The target is the Transglycosylase SLT domain protein from Alphaproteobacteria.

Target sequence: MPAALIHKVIQRESGYNPAARNGPYYGLMQILPGTAHTMGYSGPARGLLDAGTNLTYGVKYLRGAWLLSHGNYDTAIMWYAKGYYYEARRRGMLDQVGMR

Starting minibinder: ESVIPFLNLKDFSSRTLRRIASILVSRLNRLQKAGEEDSRSEIEEIKAALDKVFERLAEYIDSPGFSDDQ

Predicted structure:
Amino acid sequence: MPAALIHKVIQRESGYNPAARNGPYYGLMQILPGTAHTMGYSGPARGLLDAGTNLTYGVKYLRGAWLLSHGNYDTAIMWYAKGYYYEARRRGMLDQVGMR
Amino acid sequence: ESVIPFLNLKDFSSRTLRRIASILVSRLNRLQKAGEEDSRSEIEEIKAALDKVFERLAEYIDSPGFSDDQ
Repeated sequence: MPAALIHKVIQRESGYNPAARNGPYYGLMQILPGTAHTMGYSGPARGLLDAGTNLTYGVKYLRGAWLLSHGNYDTAIMWYAKGYYYEARRRGMLDQVGMR
Repeated sequence: ESVIPFLNLKDFSSRTLRRIASILVSRLNRLQKAGEEDSRSEIEEIKAALDKVFERLAEYIDSPGFSDDQ
């Protein structure tokens, strides 16, 4: 997964502000706490305002979007923003994106 | 690059890489809030350093046995 994709998402979601909050979305990559939990996070929602923590689970979630995009940047960004649980389930790829 | 004096990021643990990323992001955010005009060169250097950190982090996450407690 290219670093340029990670930069594009961070710029789009928070403008590199690790303290960003928009409704239920937290931090650098604007991740939902439920999504972070699915990716393996076990801490409180406010912990997602730590840049390192947010990156860990946000990059893991973005990796799933990247797998579904078959190497297309715009498609990966679309899946990250829209959410891809149902699409991954439809493709039988829940294990591959870390969602079961 | 000038923010991280070493080019051997491949030897750092994922925990260390995440800490470096947090430091770089915080500095980038502060520079952007203060106005990019006077800090353009440093902003680009930090973004270049983040490229390398992000590449290594993505490699760790792609590892078959990856765990956030690694």

Every structure and binding outcome here is a computer prediction, not a measurement.

Q: Asp51, in the binder's second helix, hydrogen-bonds to the target's His7. What does D51S do?

A: The modelled interface improves, and this variant becomes the parent for the next round. Ser51 keeps the bond, which suggests that a small neutral partner suits His7 better than a carboxylate.

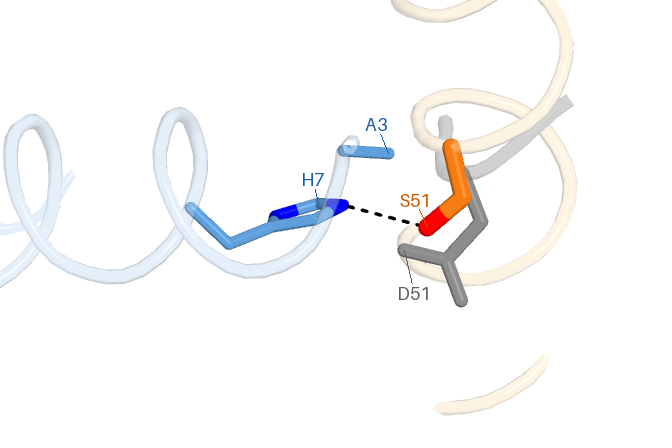
D51S beside target Ala3 and His7, with the old side chain gray, the new one orange and target residues blue. These views use one predicted model apiece and draw its polar contacts as dashes; the text counts only contacts that most of the models share.

Q: One turn along, Glu55 only grazes the target's Ala3. Does shortening it with E55D matter?

A: The modelled interface is essentially unchanged, so the parent stays. Asp55 has the same charge and the same marginal contact.

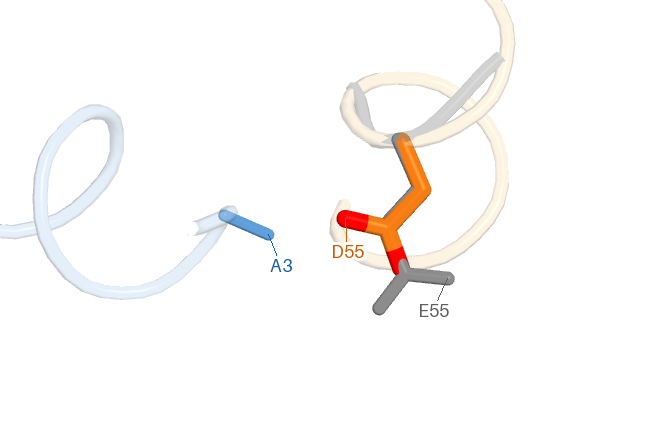
E55D beside target Ala3.

Q: The binder's Leu28, in the first helix, rests on target Tyr16, while its Phe54, in the second, nestles among target Ala3, Ile6, His7, Ile10 and Leu55. What follows from L28R with F54E?

A: The modelled interface deteriorates sharply, and both changes are dropped. The binder can no longer be placed reliably. Burying charges against largely nonpolar surfaces is probably costly, though the two effects cannot be separated.

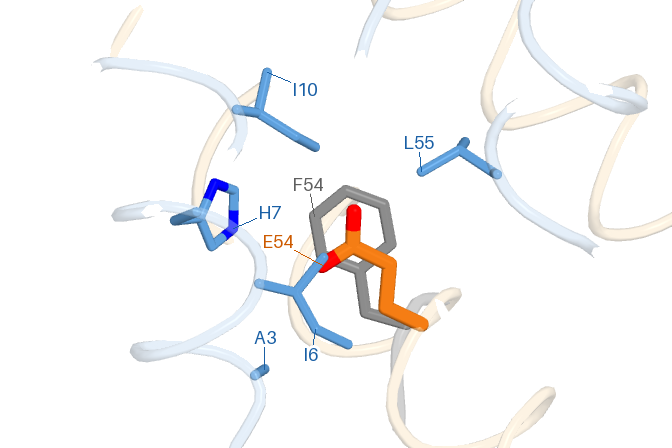
F54E, laid onto the parent's pose, with target Ala3, Ile6, His7, Ile10 and Leu55.

Q: In the first helix, Arg18 lies against target Gly52 and Thr56, and Asn29 against target Asn17 and Pro18. In the second, Ala58 just reaches target Met1. How do R18Q, N29Y and A58V fare together?

A: They improve the modelled interface and all pass into the parent. Gln18 stays on Gly52 and hydrogen-bonds to Thr56, Tyr29 lies against target Tyr16 and Asn17, and Val58 brushes target Met1, Ile6 and Val59. Aromatic packing and the hydrogen bond may both help, but no single change can take the credit.

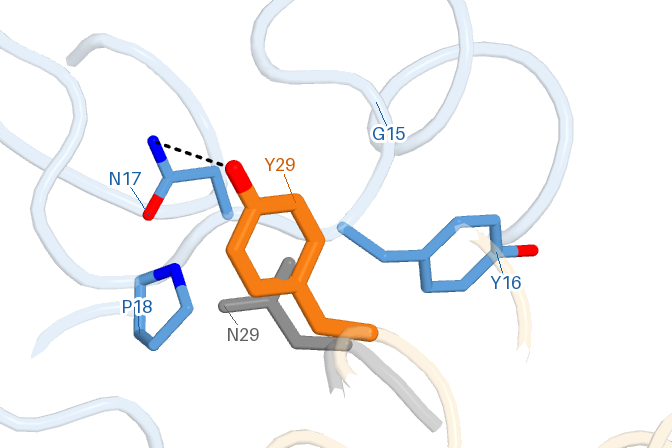
N29Y with target Gly15, Tyr16, Asn17 and Pro18.

Q: In the second helix, Lys47 contacts target His7 and Tyr16, with a backbone hydrogen bond to His7, and Ile61 sits against target Val59 and Lys60. What about K47Q with I61E?

A: The modelled interface deteriorates, and the parent is kept. Gln47 hardly reaches His7, and Glu61 retains only Lys60. Glutamine lacks lysine's long hydrocarbon stem and a carboxylate is a poor match for valine, so either loss of packing could be responsible.

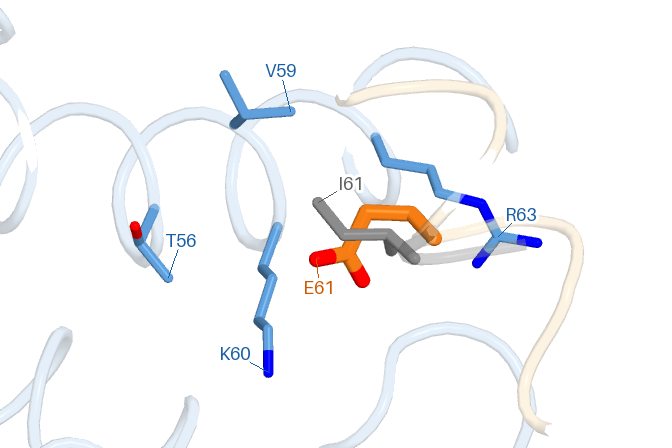
I61E with target Thr56, Val59, Lys60 and Arg63.

Q: Binder Val58 skims target Met1, Ile6 and Val59, a turn from where Ile61 meets target Val59 and Lys60. What if both grow, through V58I and I61Y?

A: The pair is set aside, because the modelled interface deteriorates. Yet Ile58 presses on Met1 and Ile6, Tyr61 keeps the old partners while adding packing and a bond to the backbone at target Thr56, and binder Ser22 gains a hydrogen bond to target Asp50. These contacts do not explain the decline.

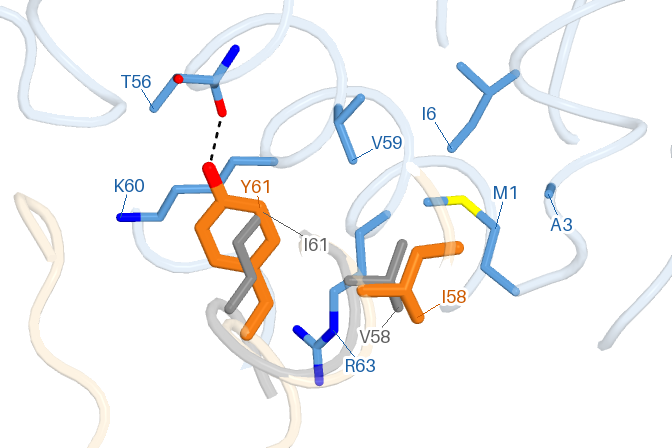
I61Y and V58I with target residues including Met1, Ile6, Thr56, Val59 and Lys60.

Q: Binder Tyr29 lies on target Tyr16 and Asn17, and Leu50, in the second helix, on target His7. Where do Y29H and L50Q lead?

A: To a large deterioration of the modelled interface, so neither is kept. Both new residues retain their partners, but binder Ser22 loses its hydrogen bond to the backbone of target Gly52, and binder Lys47 leaves Tyr16. One or both changes may disturb how the helices sit.

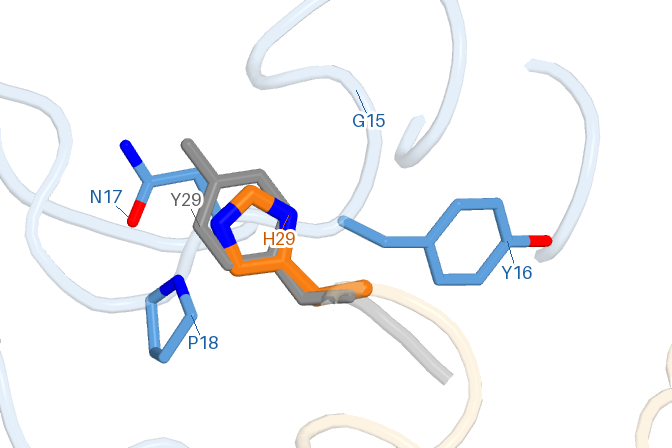
Y29H with target Gly15, Tyr16, Asn17 and Pro18.

Q: In the first helix, Ser14 has no lasting contact, while Val25 fits against the target's Pro18, Leu28 and Ala51. What comes of S14N with V25I?

A: The modelled interface holds level, and the parent stands. Asn14 also finds no partner, and Ile25 now meets the target's Tyr16 and Leu28, apparently an even trade of packing.

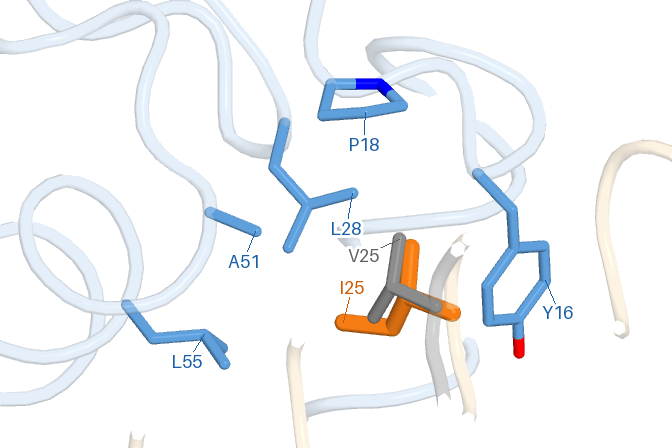
V25I with target Tyr16, Pro18, Leu28, Ala51 and Leu55.

Q: Y29F removes the hydroxyl from the binder ring that lies against target Tyr16 and Asn17. What is the effect?

A: There is no appreciable change in the modelled interface, and Tyr29 stays. Phe29 has the same partners, so the hydroxyl seems dispensable.

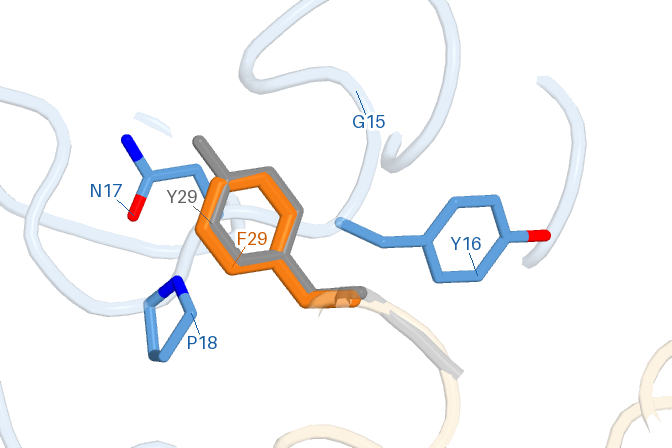
Y29F with target Gly15, Tyr16, Asn17 and Pro18.

Q: Gln32, in the first helix, lightly touches target Gln11, Gly15 and Tyr16. Binder Glu55 grazes target Ala3, and Phe66, in a binder loop, grazes target Lys60. What happens with Q32L, E55F and F66Q?

A: The modelled interface comes out much the same, and none is adopted. Leu32 settles on Tyr16, while Phe55 and Gln66 hold no contact. Binder Gln18 and Tyr29 gain packing on target Thr56 and Pro18 respectively, and binder Ser22 bonds to target Asp50. Why these gains bring no benefit is unclear.

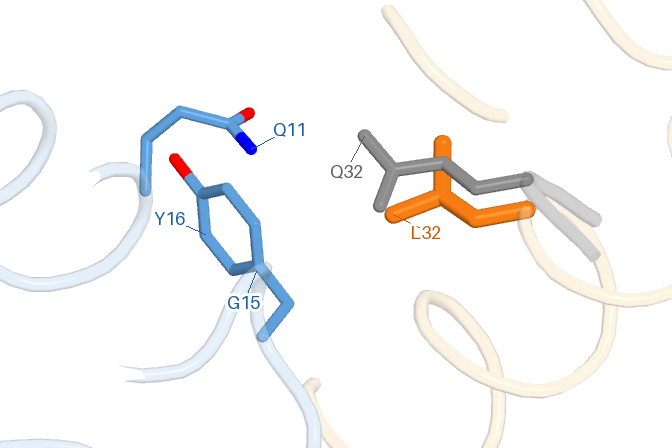
Q32L with target Gln11, Gly15 and Tyr16.

Q: Val58, within the second helix, makes only glancing contact with target Met1, Ile6 and Val59. How does the design respond to V58P?

A: Its modelled interface deteriorates, so valine remains. Pro58 merely brushes target Arg63. Proline lacks the backbone NH that a helix uses for hydrogen bonding, and it may distort the stretch carrying binder Phe54 and Ile61.

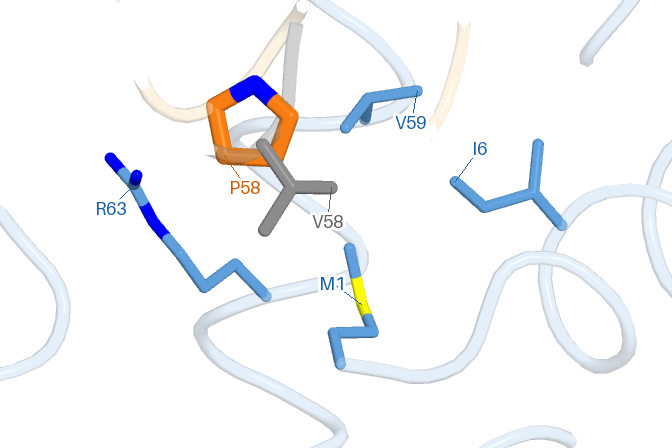
V58P with target Met1, Ile6, Val59 and Arg63.

Q: Binder Leu50 leans on target His7. What does trimming it with L50A do?

A: It leaves the modelled interface about where it was, and the parent keeps leucine. Ala50 scarcely reaches His7. Binder Val25 moves from target Pro18 and Ala51 to Tyr16, binder Gln32 bonds to target Gln11, and binder Ser22 loses its bond to target Gly52. Neither leucine's bulk nor that bond appears essential, so the bond's loss alone is unlikely to explain the Y29H and L50Q result.

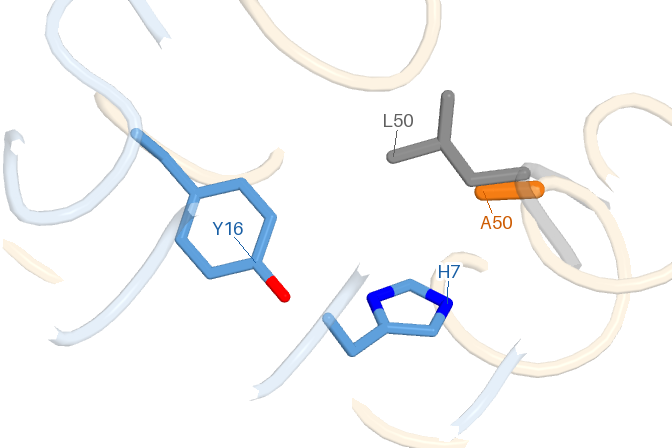
L50A with target His7 and Tyr16.

Q: Binder Phe54 sits among target Ala3, Ile6, His7, Ile10 and Leu55, and Asp69, in the binder's tail, skims target Thr56 and Tyr57. What of F54W with D69V?

A: The modelled interface deteriorates greatly, and the pair is discarded. Trp54 loses Ala3, Val69 has no stable contact, and binder Val25 comes away from target Pro18 and Ala51. The larger ring may shift the binder, although the tail change cannot be ruled out.

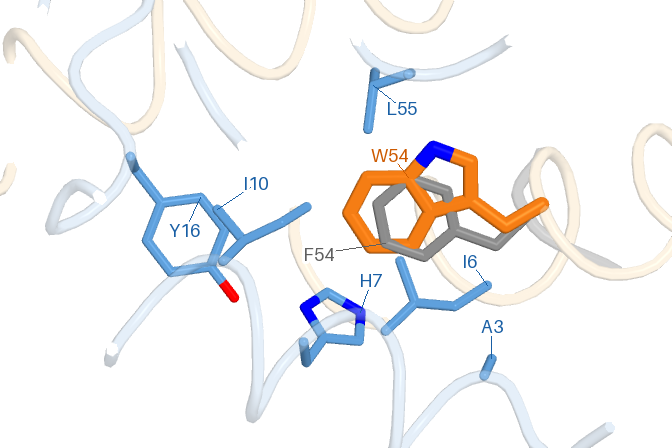
F54W with target Ala3, Ile6, His7, Ile10, Tyr16 and Leu55.

Q: Binder Leu28 and Tyr29 share target Tyr16, Tyr29 also meets target Asn17, and Phe54 occupies the patch around target Ile10. What results from L28V, Y29I and F54M?

A: A steep deterioration in the modelled interface leaves the parent in place. Val28 still reaches Tyr16, but Ile29 keeps only Asn17, and Met54 loses target Ala3 and Ile10. All the replacements are hydrophobic, so shape probably matters too, though the blame cannot be apportioned.

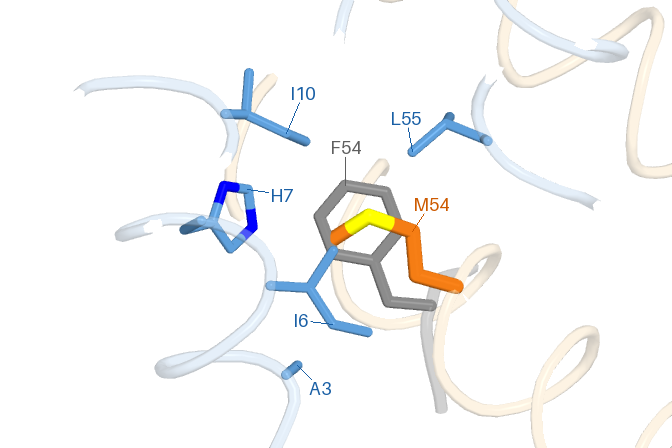
F54M with target Ala3, Ile6, His7, Ile10 and Leu55.

Q: The tail's Asp69 only flanks target Thr56 and Tyr57. What does D69Q do by itself?

A: The modelled interface is about the same, and the change is not kept. Gln69 has no settled partner. This tolerance hints that tryptophan was the trouble when F54W came with D69V, though valine was not tried alone.

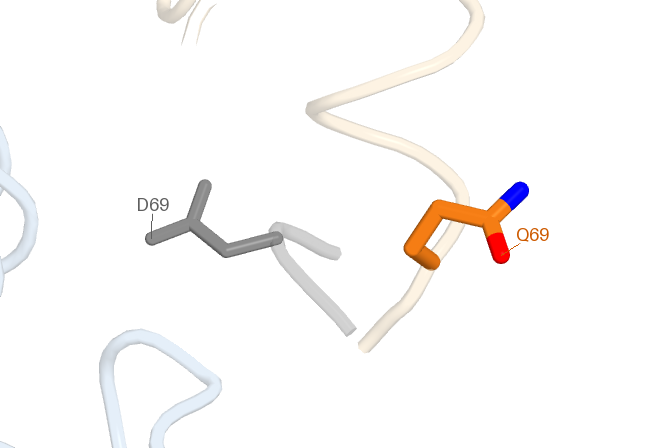
D69Q, with the old binder laid onto the new pose and no target residue near enough to draw.

Q: Back in the first helix, Ser14 lacks a steady partner and Val25 contacts the target's Pro18, Leu28 and Ala51. How does S14F with V25I turn out?

A: The modelled interface improves, giving a new parent. Phe14 rests on target Thr56, and Ile25 on the target's Leu28 and Ala51. The neutral round with S14N and V25I differs only at position 14, which points to phenylalanine, probably because its ring reaches surface that the short polar side chains miss.

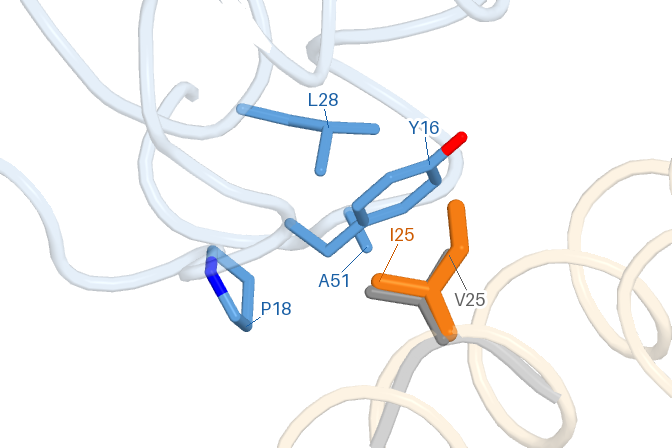
V25I with target Tyr16, Pro18, Leu28 and Ala51.

Q: Ile23 in the first helix, and Ser41 and Ala48 in the second, make no persistent contact with the target. Do I23A, S41K and A48I alter anything?

A: The modelled interface stays level, and the parent is retained. None of the new side chains engages the target, which is presumably why.

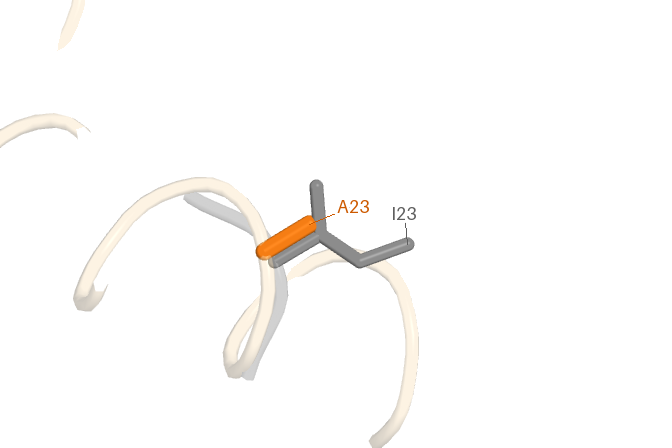
I23A, with no target residue near enough to draw.

Q: Ser26 and Arg30, in the first helix, have no regular target partner, and binder Glu55 grazes target Ala3. What do S26A, R30K and E55D bring?

A: No real shift in the modelled interface, and no new parent. Ala26 and Lys30 remain unengaged, and Asp55 still grazes Ala3. Binder Lys47 loses its packing on target Tyr16, seemingly at little cost.

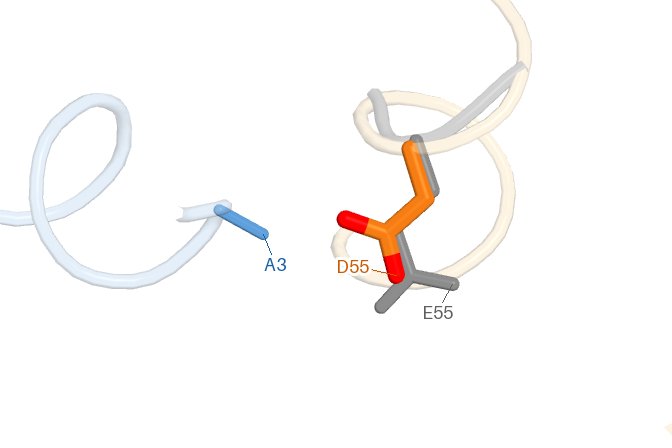
E55D next to target Ala3.

Q: Lys10, in a binder loop, has no consistent target contact. What if K10S accompanies E55D, at the fringe near target Ala3?

A: The modelled interface is again effectively unchanged, so neither is carried forward. Ser10 stays free and Asp55 keeps its faint contact. Binder Val58 closes up on target Met1, apparently to little effect.

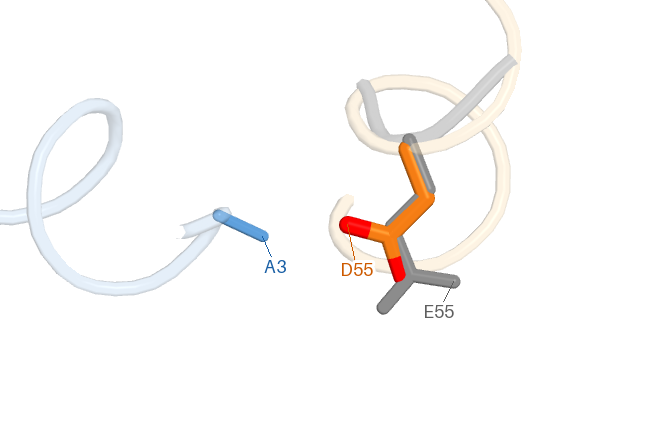
E55D with target Ala3.

The best design carries S14F, R18Q, V25I, N29Y, D51S and A58V. Its modelled interface is greatly improved over the start and is predicted with confidence.

Final sequence: ESVIPFLNLKDFSFRTLQRIASILISRLYRLQKAGEEDSRSEIEEIKAALSKVFERLVEYIDSPGFSDDQ

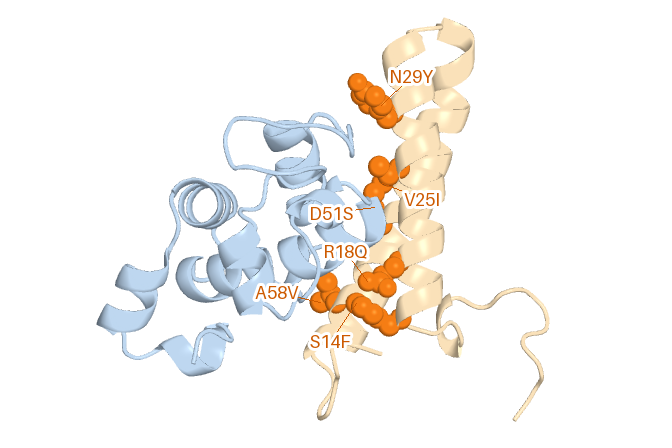
The final complex, with the target pale blue, the binder pale orange and the side chains that differ from the start as orange spheres.

The predictions favor a binder that lays two helices across this target. On the second, Phe54 fills the largely nonpolar patch of target Ala3, Ile6, His7, Ile10 and Leu55. Every round that replaces it deteriorates badly, though always alongside other changes. Target His7 prefers serine to aspartate at binder position 51, and also meets binder Lys47 and Leu50, the latter replaceable by alanine. Farther along, binder Leu57 covers target Leu55, binder Ile61 offers a nonpolar side chain to target Val59 and Lys60, and binder Asp62 forms a salt bridge with target Arg63. In the tail, Asp68 rests on target Tyr57.

On the first helix, the favored design has phenylalanine at 14 and a hydrogen-bonding glutamine at 18 for target Thr56, with Ser22 bonded to the backbone of target Gly52. Valine or isoleucine serves at 25, while leucine at 28 and an aromatic ring at 29, tyrosine or phenylalanine, meet target Tyr16.

The predictions argue against proline at 58 and, on the evidence of combined changes, against charges at 28, 54 or 61, extra bulk at 58 and 61, and histidine at 29 paired with glutamine at 50. Changes that stay clear of the target gain little, and added contacts do not by themselves promise a better modelled interface.